# Reading the interface between a nanobody and C-factor

The starting design is a 125-residue nanobody modelled against C-factor from Euteleosteomorpha. Every structure and binding outcome here is a computed prediction, with no experimental measurement behind it.

Target sequence: MEVYETNVAGPFLLAKMFLPLLKKAADGNSEKHKGNTMSCRRAAIINISTLISSMEKCSETFHVAPMYAYRTSKAALNMLTCCLAEDFKTHNILVTAIHPGWVRTELGGTEAPLTTRDSVLSMVSVMSFLGNKDSGMLLDRQGNTIPW

Starting nanobody: QVQLVETGGGLVQPGGSLRLSCTASGFPLRPYDMNWVRQAPGKGLEWLSGIIGYGESTYYADSVKGRFTISRDNAKNTLYLQMNSLQPDDTAVYFCAKPDSDYYPPRDLDGLGIWGQGTQVTVSS

Structure prediction before any mutation:
């Protein structure tokens, strides 16, 4: 229950609460960007999701991290990302989900290959290149599309 | 066509140095974690070093730490391995490799999907 509040209800509520500010940012940046272009410099929502939420990759990832509640809640976050992307499209607000990699945190453990700094640097780099084609998608920290 | 090509191998005396290059075609190197791996005669593959895509961290196997340095030049789309203090044990075919996805772990060869054909390094008197 609480995992779904954190990973689905929370992001939805935040998106709705910040929509007026996102619209203002999208309009205020229009002179620097052509018409209906989307970018993180203009206005964006970036949801933090995970590779292991991919249904297509479930058989590959299950034995590493079986985590039923986490997987299903992040899959629901992916659907929410798709819905918000469509809903906010007319306002030129980019909405995407990014998998941060396997990061050395309490959840990721000491075997994880990435420091938190590496993960943040990677995600910021990907965010600088995001555009209209990426809205409603799940991406990894290298910019590849992760299948749903 | 996606391809990795290693160059810079050769014959070198013990204590000498070599710099290996790995040039990528068909994709930019910058986003991807890149790795160096070697295979000595009659031995299995040994992971040597990795560099994080977009990040700044580099990693080394204990066997080469302090002697080898991984780097890259994104403008030339080329990965490098500077090898110093070479010893006969370093004789091997050296490969660069790219993972298929953001899937872990470091030092795990099974996740490396695209490989170069390798360059021979021979360390001998």
């Amino acid at each position: 229950m609480e995992v779904y509040e954190t990973n689905v209800a929370g992001p939805f509520l935040l998106a709705k609460m910040f929509l007026p500010l996102l619209k203002k940012a999208a309009d205020g940046n229009s002179e620097k960007h052509k018409g209906n272009t989307m970018s993180c410099r203009r206005a964006a929502i970036i949801n933090i999701s995970t590779l292991i939420s991919s249904m297509e990759k479930c058989s590959e990832t299950f034995h590493v991290a079986p985590m039923y509640a986490y997987r299903t809640s992040k899959a629901a976050l992916n659907m929410l990302t798709c819905c918000l992307a469509e809903d906010f499209k007319t306002h030129n607000i980019l909405v995407t989900a990014i998998h941060p990699g396997w990061v050395r945190t309490e959840l990721g453990g000491t075997e994880a290959p990435l420091t938190t700094r590496d993960s943040v640097l990677s995600m910021v780099s990907v965010m600088s290149f995001l555009g209209n084609k990426d809205s409603g998608m799940l991406l990894d920290r290298q910019g590849n599309t992760i299948p749903w | 066509q996606v391809q990795l090509v290693e160059t810079g191998g050769g014959l070198v005396q013990p204590g000498g140095s070599l710099r290996l290059s790995c040039t990528a075609s068909g994709f930019p190197l910058r986003p991807y974690d890149m790795n160096w791996v070697r295979q000595a005669p009659g031995k299995g593959l040994e992971w040597l070093s990795g560099i994080i895509g977009y990040g700044e961290s580099t990693y080394y196997a204990d066997s080469v730490k302090g002697r080898f340095t991984i780097s890259r030049d994104n403008a030339k789309n080329t990965l490098y391995l500077q090898m110093n203090s070479l010893q006969p044990d370093d004789t091997a075919v050296y490969f660069c490799a790219k993972p298929d996805s953001d899937y872990y772990p470091p030092r795990d060869l099974d996740g490396l999907g695209i490989w170069g054909q390798g360059t021979q390094v021979t360390v001998s008197s």

Residues are numbered sequentially along each chain, not by an antibody scheme. The binder's CDR2 lies along a target helix running from R117 to V126, while CDR1 meets the loop carrying target R141 and Q142. CDR3 reaches target L51 and P113. Two binder aspartates, D33 and D102, form salt bridges with target R141.

## The CDR2 face and target P113

Q: Round 1 changes binder E56, which rests against target R117 and L121, forms a salt bridge with R117, and hydrogen-bonds to D118 through its backbone. Is predicted binding impaired by E56→G?

A: No, it is about the same, and the starting design stays in place. G56 only grazes target D118. Binder S57 loses its backbone hydrogen bond to D118, while binder Y59 gains a bond to that residue. The salt bridge may contribute little, or the new bond may offset its loss.

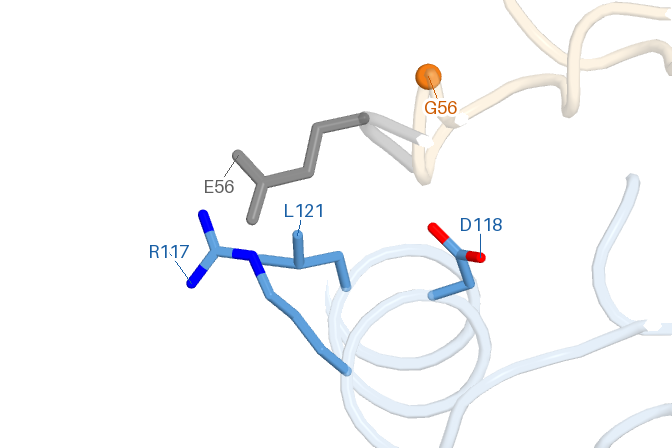
E56→G beside target R117, D118 and L121, with the old side chain in gray, the new residue in orange and target residues in blue. The close-ups each come from a single predicted structure, whose polar contacts are dashed; the description keeps to bonds found in a majority of the models.

Q: Binder P106, in CDR3, sits against target P113. What does P106→F do to predicted affinity in round 2?

A: It raises it, and the mutation is carried forward. F106 still lies against P113, and aromatic rings often stack well on proline. Elsewhere, binder P31 and G53 gain backbone hydrogen bonds to target Q142 and R141, respectively, and binder Y59 meets target R104, while contacts with target V126 and D140 drop away. The benefit may partly reflect a resettling of the whole interface.

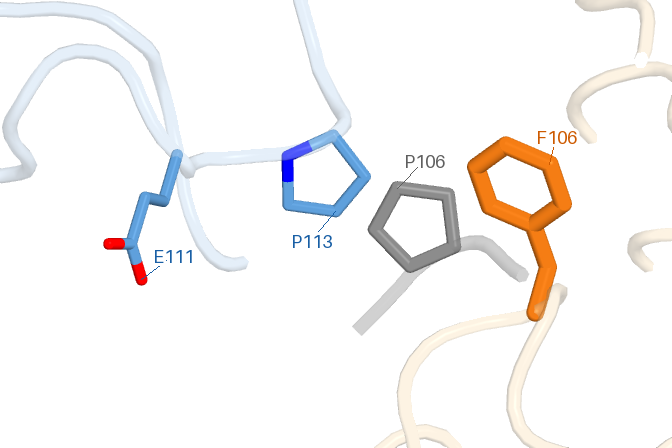
P106→F with target E111 and P113.

Q: Binder Y54 covers target S122 and S125, and binder F106 touches target P113. Following Y54→N + F106→M in round 3, how does the variant compare with the best design so far?

A: It is predicted to bind far worse and cannot be placed reliably on the target. Losing two aromatic rings plausibly removes useful packing, but neither mutation can be blamed individually.

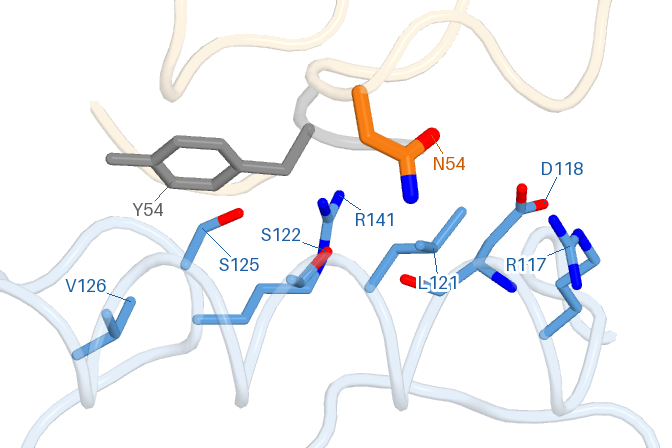
Y54→N, laid onto the earlier design's pose, near target S122, S125 and V126.

Q: Binder S57 hydrogen-bonds to target D118 through both backbone and side chain. Should round 4's S57→N go forward in affinity maturation?

A: No; it severely undermines predicted binding, leaving no dependable bound arrangement. Asparagine can also donate hydrogen bonds, but its larger side chain probably cannot fit where serine's small hydroxyl meets the carboxylate.

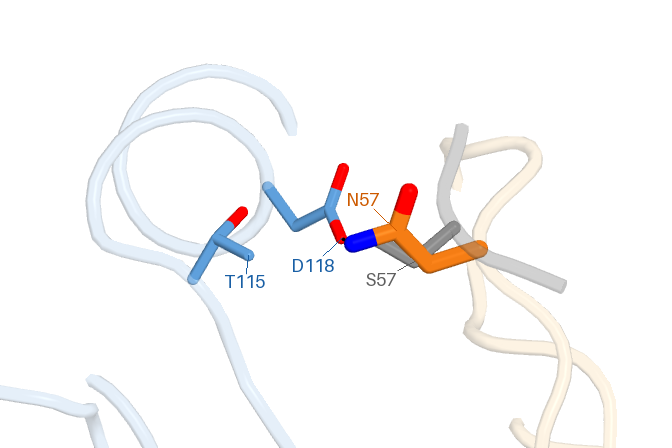
S57→N with target T115 and D118.

Q: Binder Y32 leans on target Q142 and hydrogen-bonds to N144. Binder Y59 touches target R104 and P113, hydrogen-bonding to the former and to the latter's backbone. In round 5, is Y32→V + Y59→R expected to at least match the best design so far?

A: No, it falls far short, and the prediction yields no trustworthy complex. Valine lacks tyrosine's reach and hydroxyl, and arginine would bring positive charge near target R104. Either could be responsible.

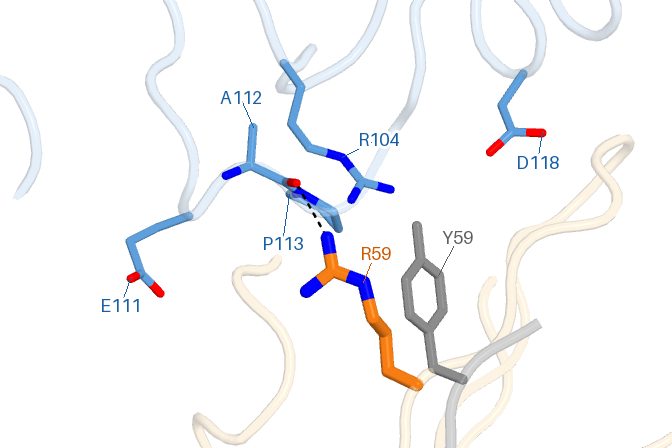
Y59→R with target R104, P113 and D118.

Q: Binder I52 nestles against target L114 and D118. In round 6, is the I52→M variant predicted to bind more tightly than the best design so far?

A: No; modelled binding is much weaker, and the binder's position becomes uncertain. Both residues are hydrophobic, which suggests that shape matters: compact, branched isoleucine may fit where the longer, more flexible methionine does not.

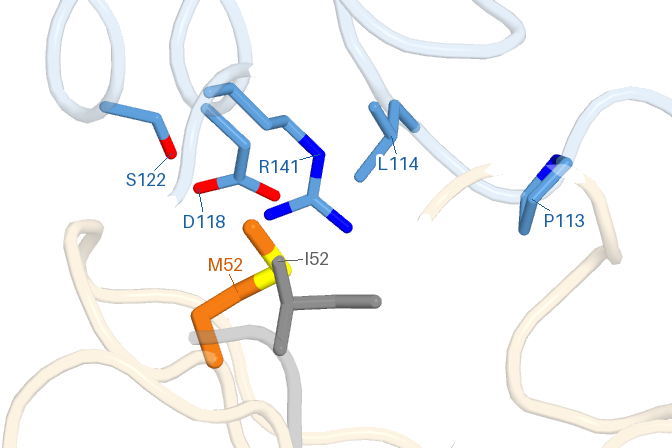
Binder I52→M with target L114, D118 and R141.

## Around target R141 and Q142

Q: Round 7 changes binder D33, a salt-bridge partner of target R141. Is predicted binding impaired by D33→T?

A: Yes, it is impaired. T33 still hydrogen-bonds to R141, but the charge pairing is gone, as is the backbone hydrogen bond from binder G53 to target S122. A neutral hydroxyl appears to be only a partial substitute for the carboxylate.

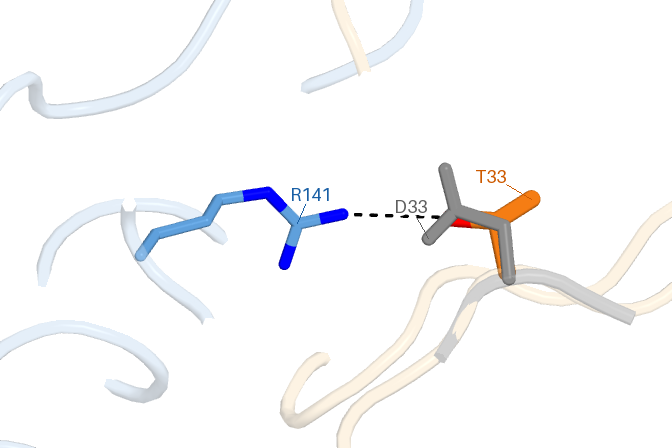
D33→T with target R141.

Q: Round 8 changes only binder Y32, which contacts target Q142 and hydrogen-bonds to N144. What does Y32→Q do to computed affinity?

A: It lowers it sharply, and no convincing placement emerges. Glutamine offers hydrogen bonding without an aromatic face, so the ring probably matters. That reading also fits round 5, although valine was not tested alone.

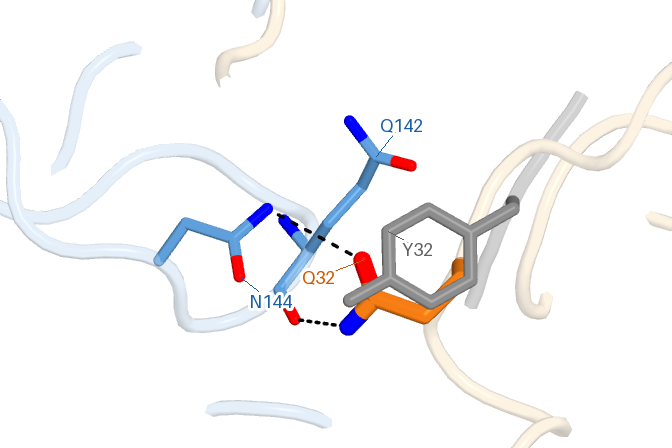
Y32→Q with target Q142 and N144.

Q: Binder D102 hydrogen-bonds to target H99 and lies against R141, forming a salt bridge. Following D102→T in round 9, how does the variant compare with the best design so far?

A: Its predicted binding is far worse, with no well-defined complex to inspect. Together with round 7, this suggests that target R141 favors having both acidic partners.

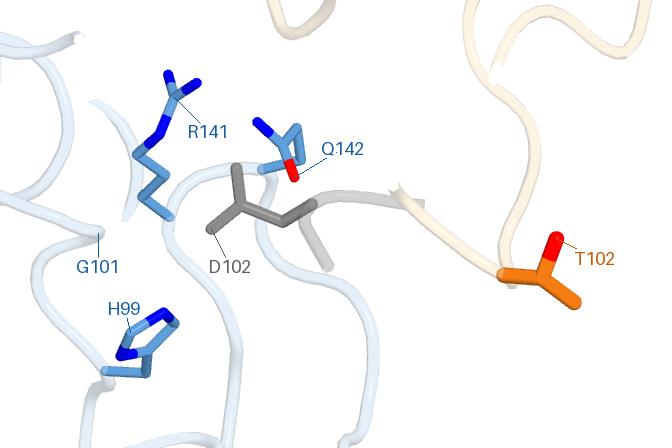
D102→T, laid onto the earlier design's pose, with target H99, G101, R141 and Q142.

Q: Binder R30 only brushes target S125, while binder P31 rests on target Q142 and makes a backbone hydrogen bond to it. Should round 10's R30→Q + P31→E be adopted?

A: No; the pair greatly weakens predicted binding and leaves the binding mode unresolved. Replacing proline may loosen CDR1, and the loop also becomes more negative. This round cannot separate the two mutations.

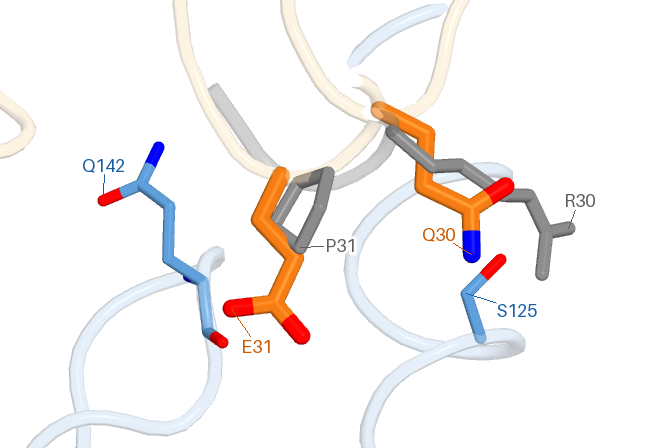
R30→Q + P31→E, laid onto the earlier design's pose, with target S125 and Q142.

## CDR3 and its neighboring loops

Q: Binder P105 has no consistent contact with the target. If the bar in round 11 is the best design so far, does P105→R clear it?

A: Yes, it surpasses it in predicted binding and is kept. R105 lies against target W102 and E111 and forms a salt bridge with E111. Binder Y103 now reaches target W102, binder Y104 meets target P113, and binder F106 pairs its backbone with that of E111. Backbone hydrogen bonds from binder P31 and G53 to target Q142, S122 and R141 are lost. Arginine suits a site with both an aromatic ring and a carboxylate, and the fuller CDR3 contact seems to outweigh those losses.

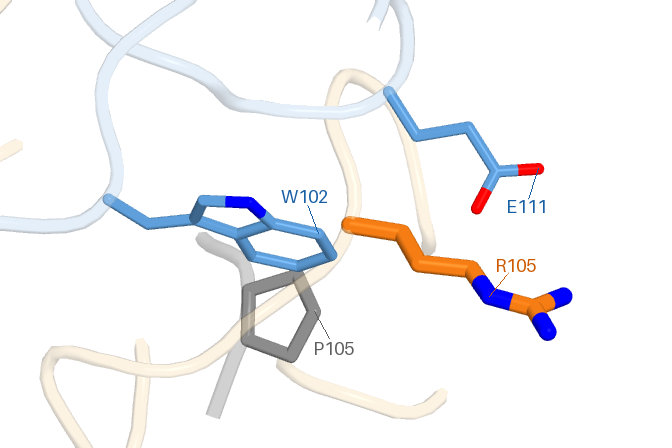
P105→R with target W102 and E111.

Q: Binder S101 makes no lasting target contact, and binder Y103 touches target L51, V64 and W102. In round 12, is S101→F + Y103→F predicted to bind more tightly than the best design so far?

A: Yes, and both mutations are carried forward. F101 reaches target L51 and E60, while F103 adds target I52 and T61 to the tyrosine's contacts. Binder R105 also meets target V64, and binder D102 now makes a backbone hydrogen bond to target H99 in place of its earlier bond. Better coverage of a largely nonpolar patch is a likely explanation, though neither mutation's share is known.

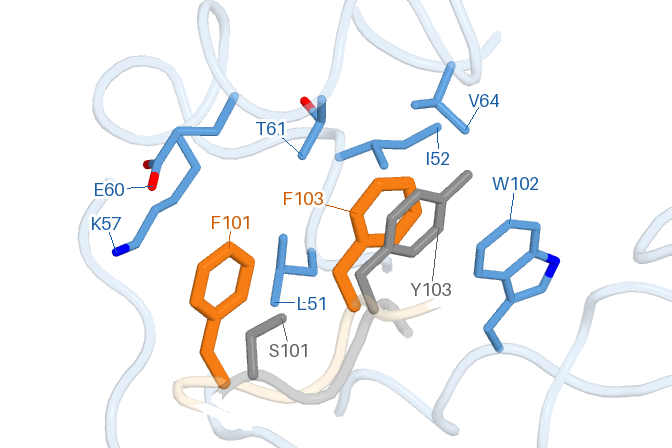
S101→F + Y103→F with target L51, I52, E60, T61, V64 and W102.

Q: Binder P31 still sits against target Q142. In round 13, is predicted binding impaired by P31→N?

A: Yes, severely. N31 keeps that contact and adds a backbone hydrogen bond to Q142, and CDR3 gains interactions with target K57, A65 and the backbone of V64. Binder Y54, however, loses touch with target V126 and Q142, and binder E56 loses its packing against target R117. These exchanges do not clearly explain so large a drop. Proline's rigidity may support CDR1, which would also fit round 10.

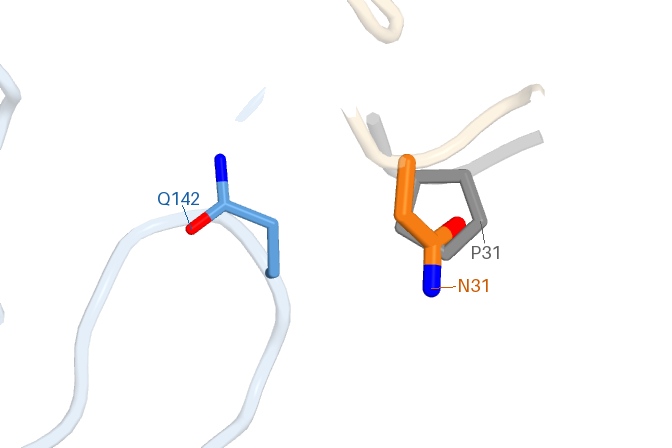
P31→N with target Q142.

Q: Binder T58 has no regular partner on the target, while binder F101 contacts target L51 and E60. What does T58→I + F101→L do to expected affinity in round 14?

A: It raises it, and both are retained. I58 likewise lacks a steady contact, and L101 lies against target K57 and E60. Binder F103 trades target L51 for A65, and binder R105 leaves target V64. Leucine may fit better along the nonpolar stems of K57 and E60, or isoleucine may support CDR2 indirectly; the contacts do not settle which.

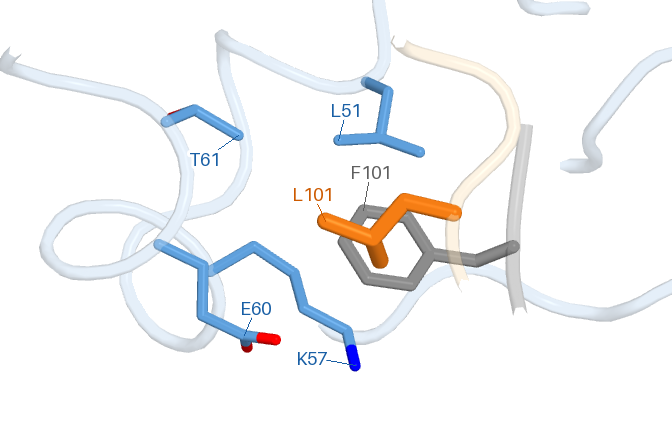
F101→L with target L51, K57, E60 and T61.

Q: Binder I52 fits against target L114 and D118, and binder Y104 against target P113. Following I52→N + Y104→W in round 15, how does the variant compare with the best design so far?

A: It is predicted to bind far worse, with no reliable docked position. Polar asparagine is probably a poor partner for L114, and round 6 already points to this position's sensitivity. The bulkier tryptophan could also contribute.

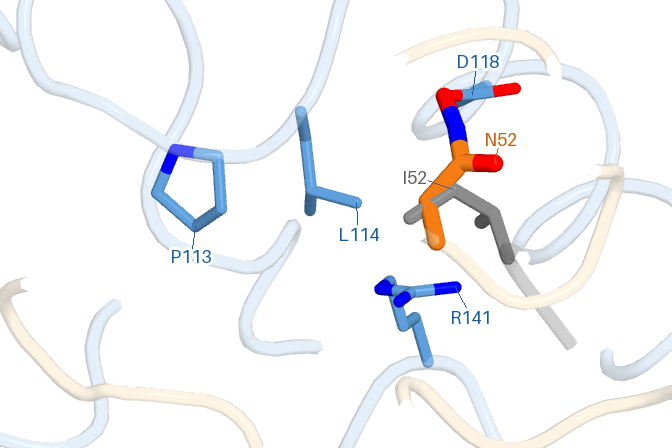
Binder I52→N with target P113, L114, D118 and R141.

## The interface as a whole

The best design overall comes from round 14. It carries T58→I + S101→L + Y103→F + P105→R + P106→F, is predicted to bind far better than the start, and has a confidently modelled interface.

Final nanobody: QVQLVETGGGLVQPGGSLRLSCTASGFPLRPYDMNWVRQAPGKGLEWLSGIIGYGESIYYADSVKGRFTISRDNAKNTLYLQMNSLQPDDTAVYFCAKPDLDFYRFRDLDGLGIWGQGTQVTVSS

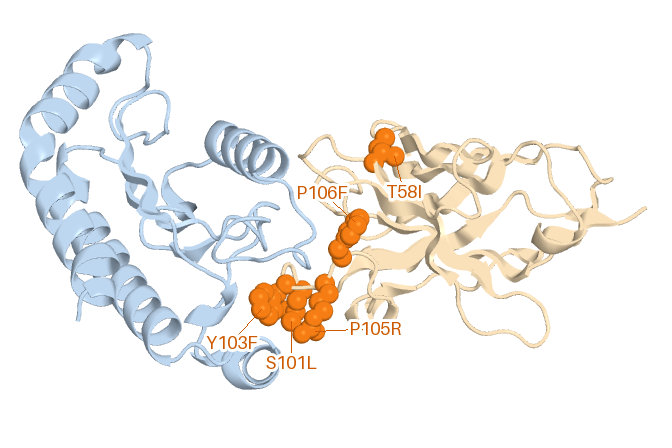
The whole final complex, with the target in pale blue, the binder in pale orange and side chains that differ from the start as orange spheres.

The predictions favor a binder with aspartates at 33 and 102 to pair with target R141, a small hydroxyl at 57 for target D118, and a branched hydrophobic residue at 52 against target L114. In CDR1, they favor proline at 31 and tyrosine at 32 beside target Q142. Binder Y54, Y59 and Y104 also line the interface, although each was changed only as part of a pair. Binder E56 appears more tolerant.

In CDR3, the predictions favor arginine at 105 for target W102 and E111, and phenylalanine at 106 against target P113. Paired mutations also support nonpolar residues at 101 and 103 facing the target surface around I52, E60 and V64. The changes to avoid are neutralizing either aspartate, enlarging binder S57, replacing binder P31 or the ring of Y32, and giving binder position 52 a longer or, probably, a polar side chain.